Biochemist: A tyrosine sits on a helix of this target, amid phenylalanines, leucines and several glutamates. The protein is a DUF4878 domain-containing protein from Bacteroidota, with this sequence: MKKTGFFALCILIMAASCSRQQNPTGIARDFLQAFFSSDYQQAREYAAPELFEILDQTQAILDSLEEVEYEEVKSYLSAINITVEDPEEVTKDTVRLRYRVEFSRLPEPGESTLSLRKIKGTWKVYALD

The starting minibinder has 63 residues: QILIFIVRRLRKDPKEQEELEKEVEKFEKEAKKGSSKKRIVKSGKKLIKKYGPAAAIIVINIV

The two are predicted to dock like this:
Amino acid sequence: MKKTGFFALCILIMAASCSRQQNPTGIARDFLQAFFSSDYQQAREYAAPELFEILDQTQAILDSLEEVEYEEVKSYLSAINITVEDPEEVTKDTVRLRYRVEFSRLPEPGESTLSLRKIKGTWKVYALD
Amino acid sequence: QILIFIVRRLRKDPKEQEELEKEVEKFEKEAKKGSSKKRIVKSGKKLIKKYGPAAAIIVINIV
């Protein structure tokens, strides 16, 4: 196997990842999916520093539960559905978008807005409204 | 508001619904006022333990 072919494959994978990170709608969907399904480590990958304390606080609340209670919470959050609307430009480096989160056990979705800002060429979530 | 539907799922008695709403509002004020992490964690844990795992949806949406 030639080393050149291996490096070219890795470059293609990295380019696809960069393309997704330049799309605020995709970043928003990935963040919301992780956040509302209690995966705060993954949610952090899509978040700006302004949200790190919130992610840590939410994780700490769940970590304070006994293991059985925590597993029940996680199973309750397991089948969510995220819908994200087209972004509204606030500034050239800041967008806001509306989202809906459906929990399989609730009859009505949650709706709110999400704010993202561009940091070093990558969109990051910095506020939940 | 999303909280109304969650409250009705967690409790059916109107008096219990009102009590839950007041406790949620108290938690929200603590979280938004920048209370210490320890107080926010304790308040959120109390909600989930008192009202069950579905209350975690409320806690997550408020934080």

How do the two meet?

Structural biologist: Every structure and change in binding here is computed, and none is measured at the bench. That tyrosine, target Tyr76, touches Ala54 and Ile57 on the binder's fourth helix and hydrogen-bonds to binder Arg9. The binder's first helix lies along the target loop around Leu106, while its third meets the stretch from target Ala60 to Glu69.

Biochemist: Take p.Val41Trp, in the binder's third helix, where valine rests against target Ala60 and Ile61. Where does it stand relative to the start?

Structural biologist: Behind it in predicted binding, with no reliable placement on the target. Tryptophan is probably too bulky for the space between these helices.

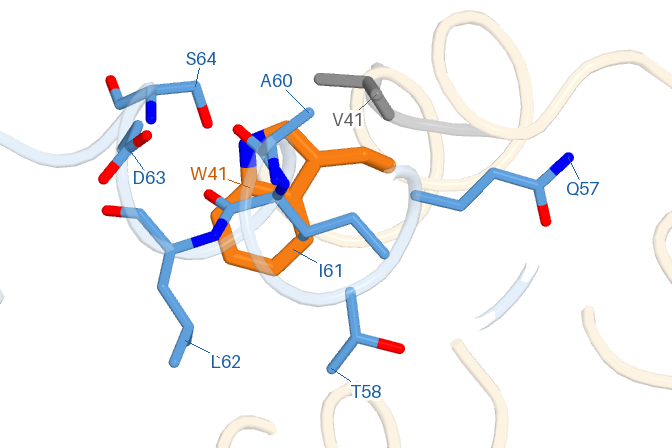
Binder p.Val41Trp is overlaid on the earlier pose near target Ala60 and Ile61, with the old side chain gray, the new one orange and target residues blue. In every panel, a dashed line is a polar contact in that particular model; the text follows the consensus of the predictions, so the two can differ.

Biochemist: What does p.Val41Asp do to binding, at that same contact with target Ala60 and Ile61?

Structural biologist: It is predicted to weaken it, and the pose is uncertain. Burying a carboxylate is costly, so both substitutions suggest a need for a compact, nonpolar side chain.

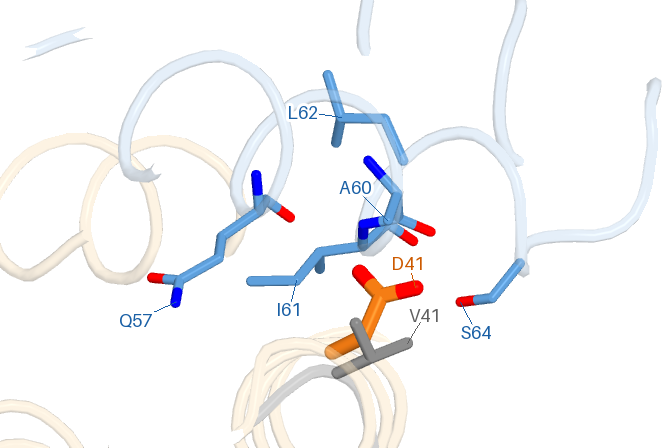
Binder p.Val41Asp is overlaid on the earlier pose near target Ala60, Ile61 and Ser64.

Biochemist: Binder Pro53, in the fourth helix, touches target Glu72 and Val73. How does p.Pro53Thr fare?

Structural biologist: Worse than the start, by prediction, and no convincing complex emerges. The rigid proline ring may both fit this surface and shape the beginning of its helix.

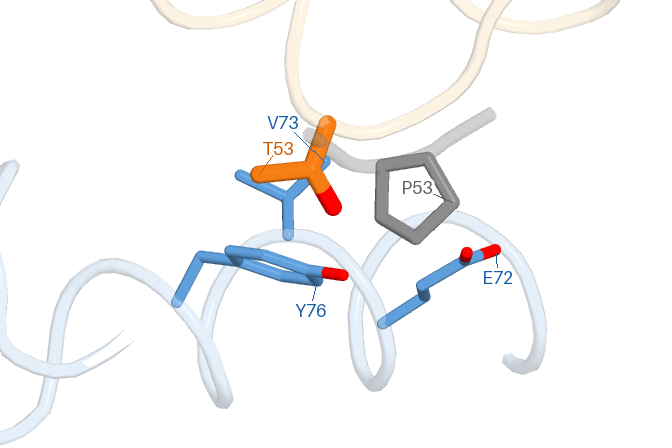
Binder p.Pro53Thr is shown with target Glu72, Val73 and Tyr76.

Biochemist: Further along that helix, Val59 contacts target Ile61. Where does p.Val59Asp land?

Structural biologist: Behind the start in modelled binding, without a dependable pose. A charge here may disturb nonpolar packing, either against the target or within the binder.

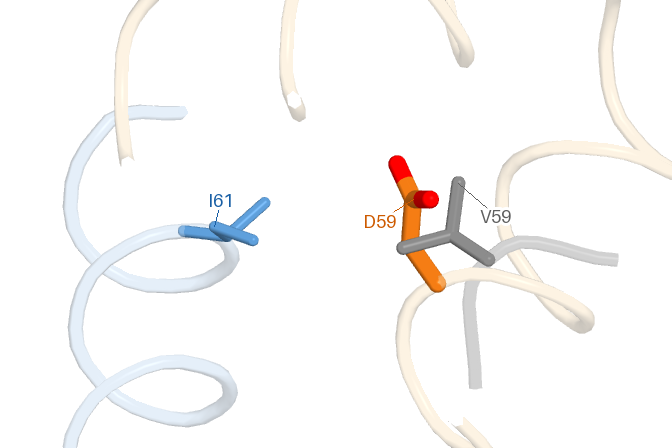
Binder p.Val59Asp appears beside target Ile61.

Biochemist: Ala56, on the same binder helix, meets target Val73. What is the effect of p.Ala56Ile?

Structural biologist: It strengthens predicted binding, making this the best design so far. Isoleucine keeps target Val73 and reaches Leu62 and Leu77, apparently filling a hydrophobic hollow that alanine leaves open. Elsewhere, binder Ile2 gains target Pro109 and binder Ile60 gains target Phe103, while binder Ile57 and Val59 ease away from target Tyr76 and Ile61, respectively.

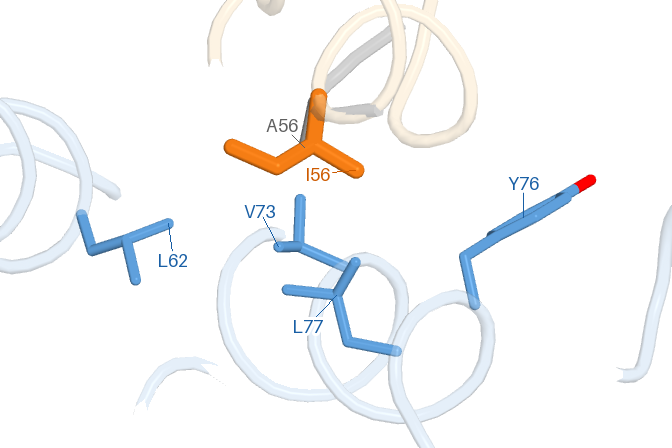
Binder p.Ala56Ile is shown among target Leu62, Val73, Tyr76 and Leu77.

Biochemist: With Ile56 carried forward, Ile2 in the binder's first helix touches target Phe103, Pro109 and Gly110. How does p.Ile2Val fare?

Structural biologist: About equally in the prediction, so isoleucine stays. Valine retains only target Gly110, while binder Val59 regains target Ile61. Either the lost contacts matter little or that gain offsets them.

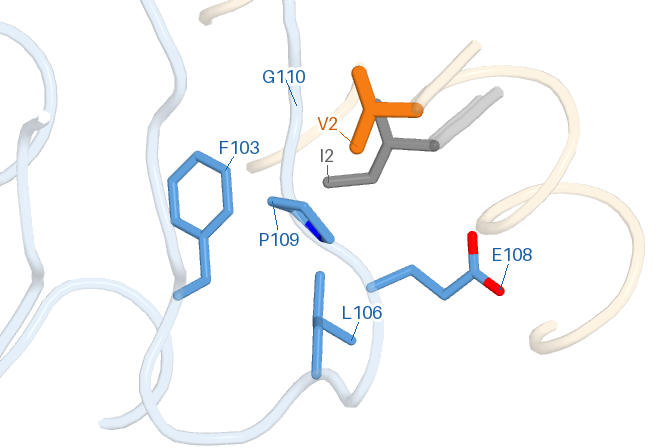
Binder p.Ile2Val appears with target Phe103, Pro109 and Gly110.

Biochemist: Phe27, in the binder's second helix, leans on target Ile61. Where does p.Phe27Tyr stand?

Structural biologist: Level with the best design so far in computed binding, and it is not kept. The ring still meets target Ile61, so the hydroxyl seems tolerated, though binder Ile2 and Phe5 lose target Pro109 and Pro107, respectively.

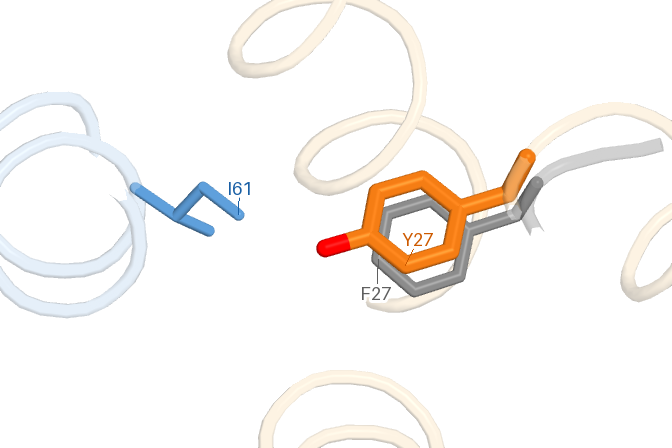
Binder p.Phe27Tyr is drawn beside target Ile61.

Biochemist: Lys49, in the binder's third helix, forms a salt bridge with target Glu69. What does p.Lys49Asn do?

Structural biologist: It is expected to weaken binding. Asparagine, shorter and neutral, hardly reaches the glutamate, and the missing charge pair is the likely cause. Packing shifts too: binder Ile56 loses target Leu77, and target Tyr76 trades binder Pro53 for Ile57.

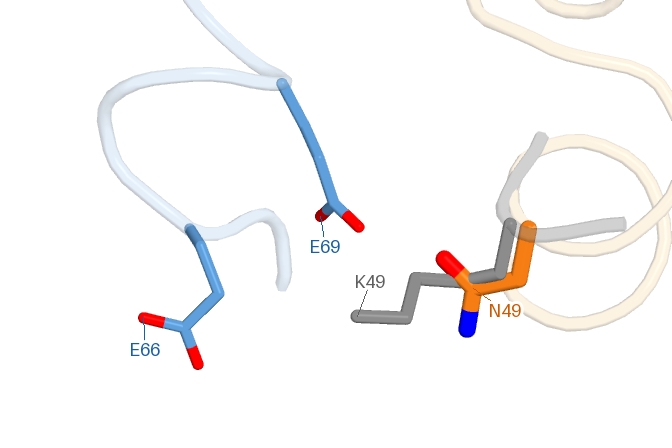
Binder p.Lys49Asn is shown with target Glu66 and Glu69.

Biochemist: The binder's terminal Val63 sits against target Ile54. How does p.Val63Ala fare?

Structural biologist: Worse, according to the prediction, with no trustworthy pose. A lone methyl group may be too small to hold this end against the target.

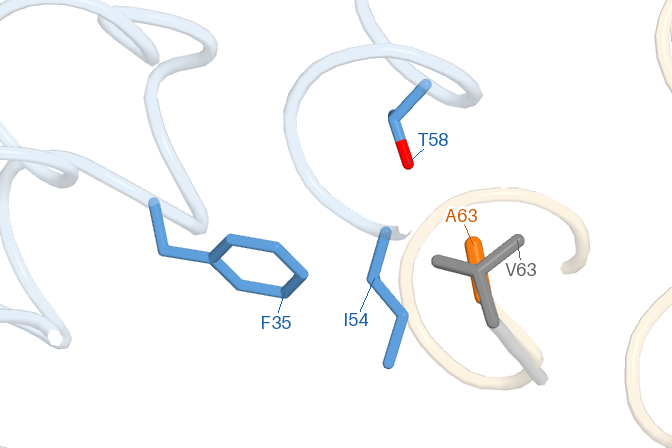
Binder p.Val63Ala appears near target Phe35, Ile54 and Thr58.

Biochemist: Binder Ile57 currently contacts target Phe103 and Leu106. Where does p.Ile57Leu stand against the best design so far?

Structural biologist: Far behind in predicted binding, and the binder cannot be placed with confidence. The two side chains are the same size, which points to shape, perhaps isoleucine's branch next to the backbone.

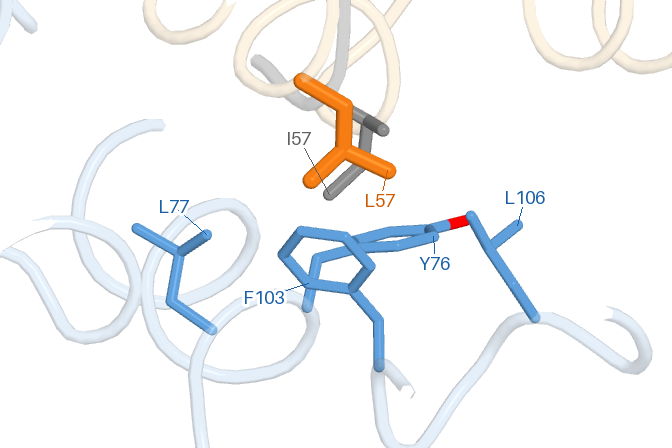
Binder p.Ile57Leu is shown among target Tyr76, Leu77, Phe103 and Leu106.

Biochemist: Binder Pro53 now touches target Tyr76 as well as Glu72 and Val73. What does p.Pro53Lys do to binding?

Structural biologist: It greatly weakens modelled binding and leaves the pose unresolved. Lysine could in principle pair with a nearby target glutamate, but as with threonine, losing the compact ring seems to matter more.

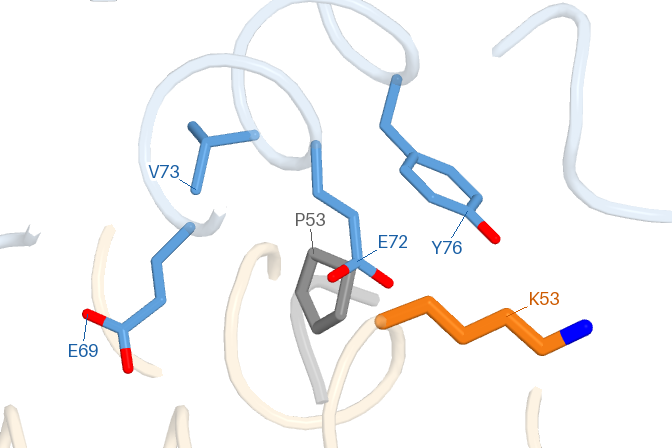
Binder p.Pro53Lys is drawn with target Glu69, Glu72, Val73 and Tyr76.

Biochemist: Lys37, in the binder's third helix, only grazes target Asp56 and Gln57. How does p.Lys37Leu fare?

Structural biologist: Better in the prediction, so it joins Ile56. Leucine settles against target Gln57 and Ala60, although binder Ile60 loses target Phe103. It probably extends the nonpolar patch around binder Val41, where lysine offers little.

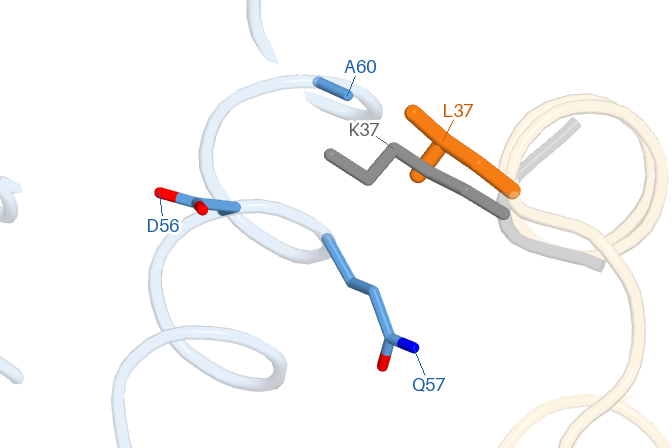
Binder p.Lys37Leu appears with target Asp56, Gln57 and Ala60.

Biochemist: Ile6, in the binder's first helix, rests on target Leu106. Where does p.Ile6Leu come out?

Structural biologist: Ahead in computed binding, and it is carried forward. Leucine touches the same target residue, and binder Ile57 recovers target Tyr76. A subtle repacking, or leucine's greater preference for helices, could account for it.

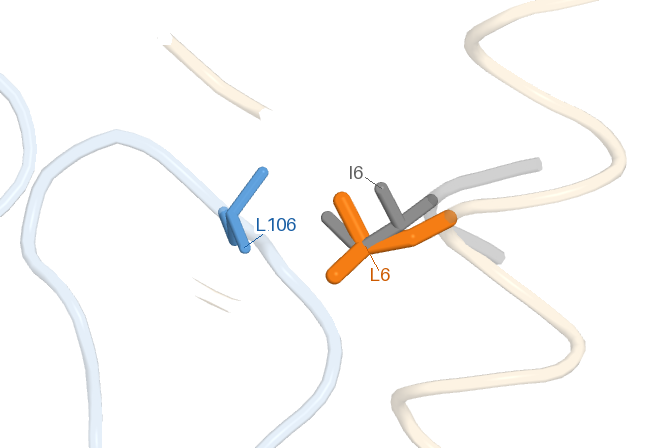
Binder p.Ile6Leu is shown beside target Leu106.

Biochemist: In this background, with binder Ile57 against target Tyr76, Phe103 and Leu106, what does p.Ile57Leu do?

Structural biologist: It weakens predicted binding. Leucine holds target Phe103 and Leu106 but misses Tyr76, and binder Ile2 loses target Glu108. Isoleucine seems better shaped to span the gap from the tyrosine to the loop.

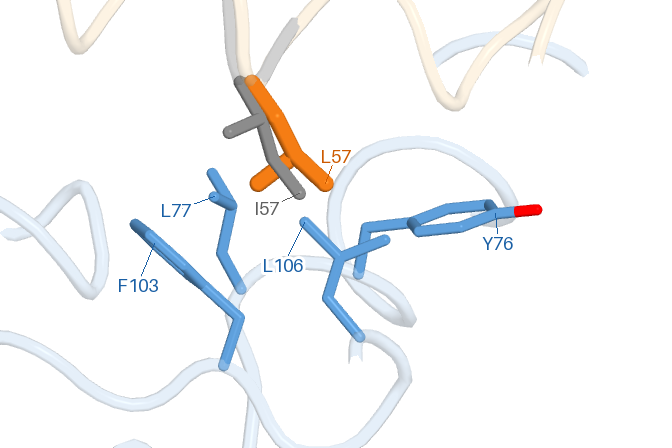
Binder p.Ile57Leu appears with target Tyr76, Leu77, Phe103 and Leu106.

Biochemist: Ala31, in the binder's second helix, just brushes target Gln57. How does p.Ala31Val fare?

Structural biologist: It is predicted to fare better and becomes the best design so far. Valine also only brushes that glutamine, so the contacts do not explain the gain.

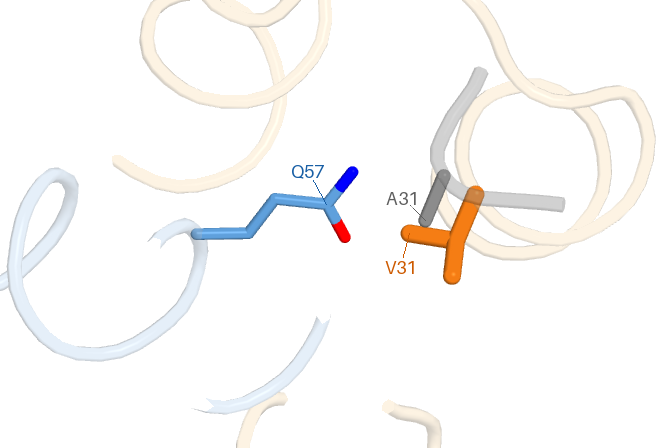
Binder p.Ala31Val is drawn near target Gln57.

Biochemist: Phe5, in the binder's first helix, lies against target Pro107 and Glu108. Where does p.Phe5Trp stand?

Structural biologist: Behind in modelled binding. Tryptophan keeps both contacts, but binder Arg9 loses its hydrogen bond to the backbone of target Arg105 and its contact with target Leu106. The larger ring may displace the arginine, one helical turn away.

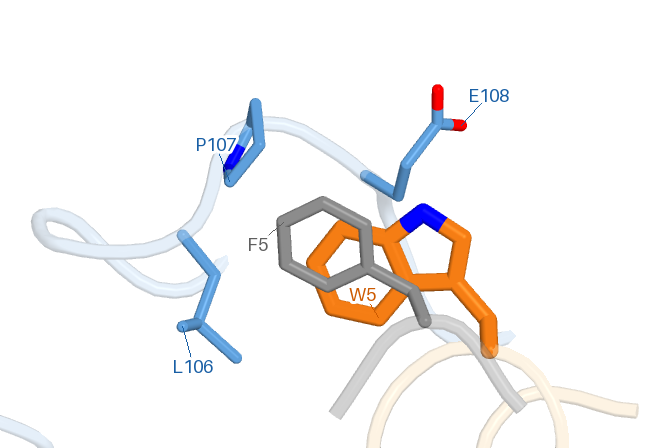
Binder p.Phe5Trp is shown with target Leu106, Pro107 and Glu108.

Biochemist: With Val31 in the binder, its Ile57 still meets target Tyr76, Phe103 and Leu106. What does p.Ile57Leu do here?

Structural biologist: It sharply weakens computed binding. Target Tyr76 is lost again, and binder Ile2 comes away from target Leu106, Glu108 and Pro109. The altered branching appears to unsettle the first helix as well.

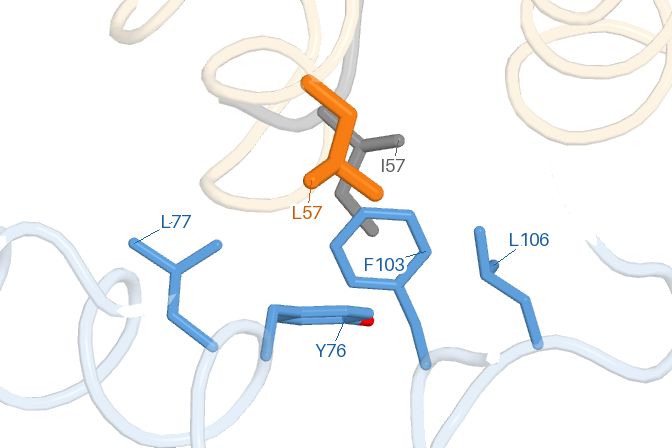
Binder p.Ile57Leu is drawn amid target Tyr76, Leu77, Phe103 and Leu106.

Biochemist: And how does p.Ile57Ala fare, starting from those same contacts?

Structural biologist: Far worse, by prediction. Alanine scarcely reaches target Leu106 and leaves both aromatic rings. Binder Ile2 loses target Phe103, Leu106 and Glu108, though binder Val59 picks up target Ile61. The position seems to need isoleucine's bulk as well as its shape.

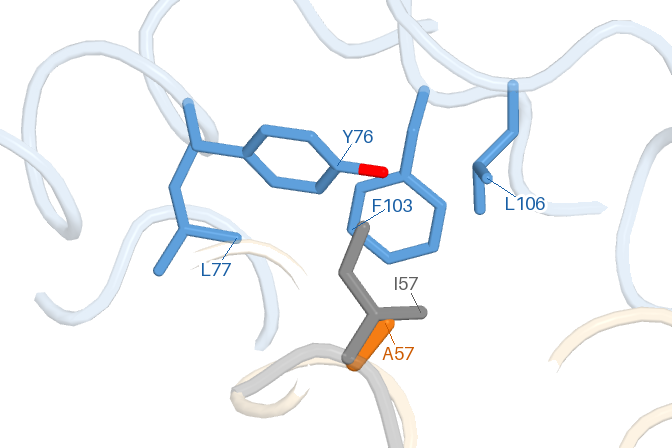
Binder p.Ile57Ala appears among target Tyr76, Leu77, Phe103 and Leu106.

Biochemist: In the best design so far, binder Val59 makes only glancing contact with target Ile61. Where does p.Val59Leu stand?

Structural biologist: Far behind in predicted binding. Leucine's contact is just as marginal, so the interface offers no explanation. Since aspartate also does worse, valine may suit the binder's own packing.

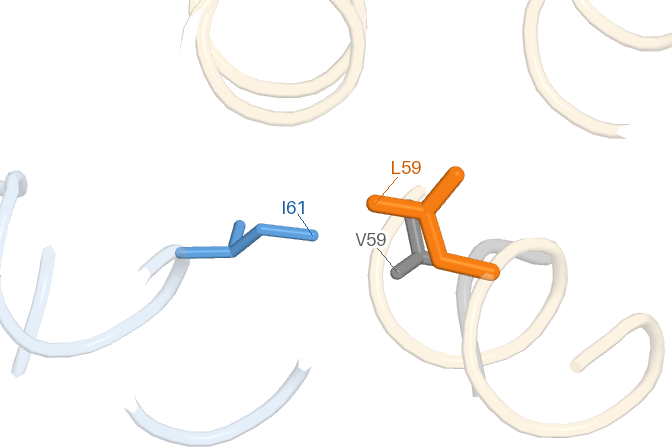
Binder p.Val59Leu is shown near target Ile61.

Biochemist: Which design is best overall?

Structural biologist: The one carrying p.Ile6Leu/p.Ala31Val/p.Lys37Leu/p.Ala56Ile. It is predicted to bind far better than the start, and its interface is modelled with confidence. Its sequence is: QILIFLVRRLRKDPKEQEELEKEVEKFEKEVKKGSSLKRIVKSGKKLIKKYGPAAIIIVINIV

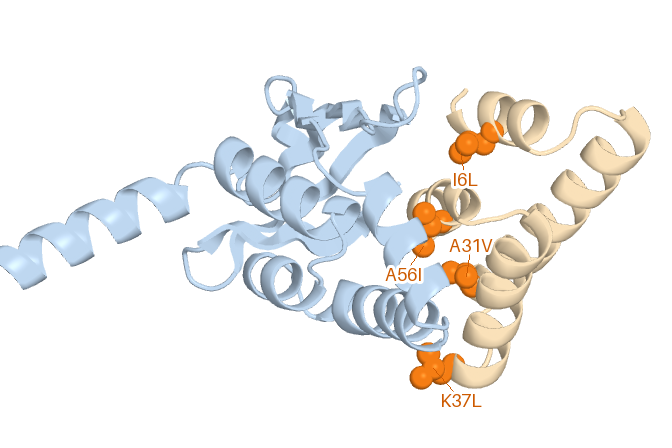
The whole final complex shows the target in pale blue and the binder in pale orange, with side chains that differ from the start as orange spheres.

Biochemist: What does this target want from a binder, then?

Structural biologist: The predictions favor a closely fitted nonpolar face centered on the binder's fourth helix. That means isoleucine at 56 to reach target Leu62, Val73 and Leu77, isoleucine at 57 to bridge target Tyr76, Phe103 and Leu106, and proline at 53 beside the same tyrosine. Just beyond that helix, valine at 63 covers target Ile54.

On the binder's third helix, they favor Leu37 and a compact Val41 around target Ala60, with Lys49 supplying a positive charge for target Glu69. Along the target loop, they favor binder Phe5 and Leu6, with Arg9 free to hydrogen-bond to the target backbone. Valine is preferred at binder positions 31 and 59 for reasons the contacts leave open, while position 2 tolerates valine and 27 tolerates tyrosine.

They argue against aspartate at binder positions 41 or 59, tryptophan at 5 or 41, threonine or lysine at 53, asparagine at 49, and trimming 57 or 63 to alanine. Even conservative swaps depend on the site: replacing isoleucine with leucine improves predicted binding at position 6, yet harms it at 57 in every background tried.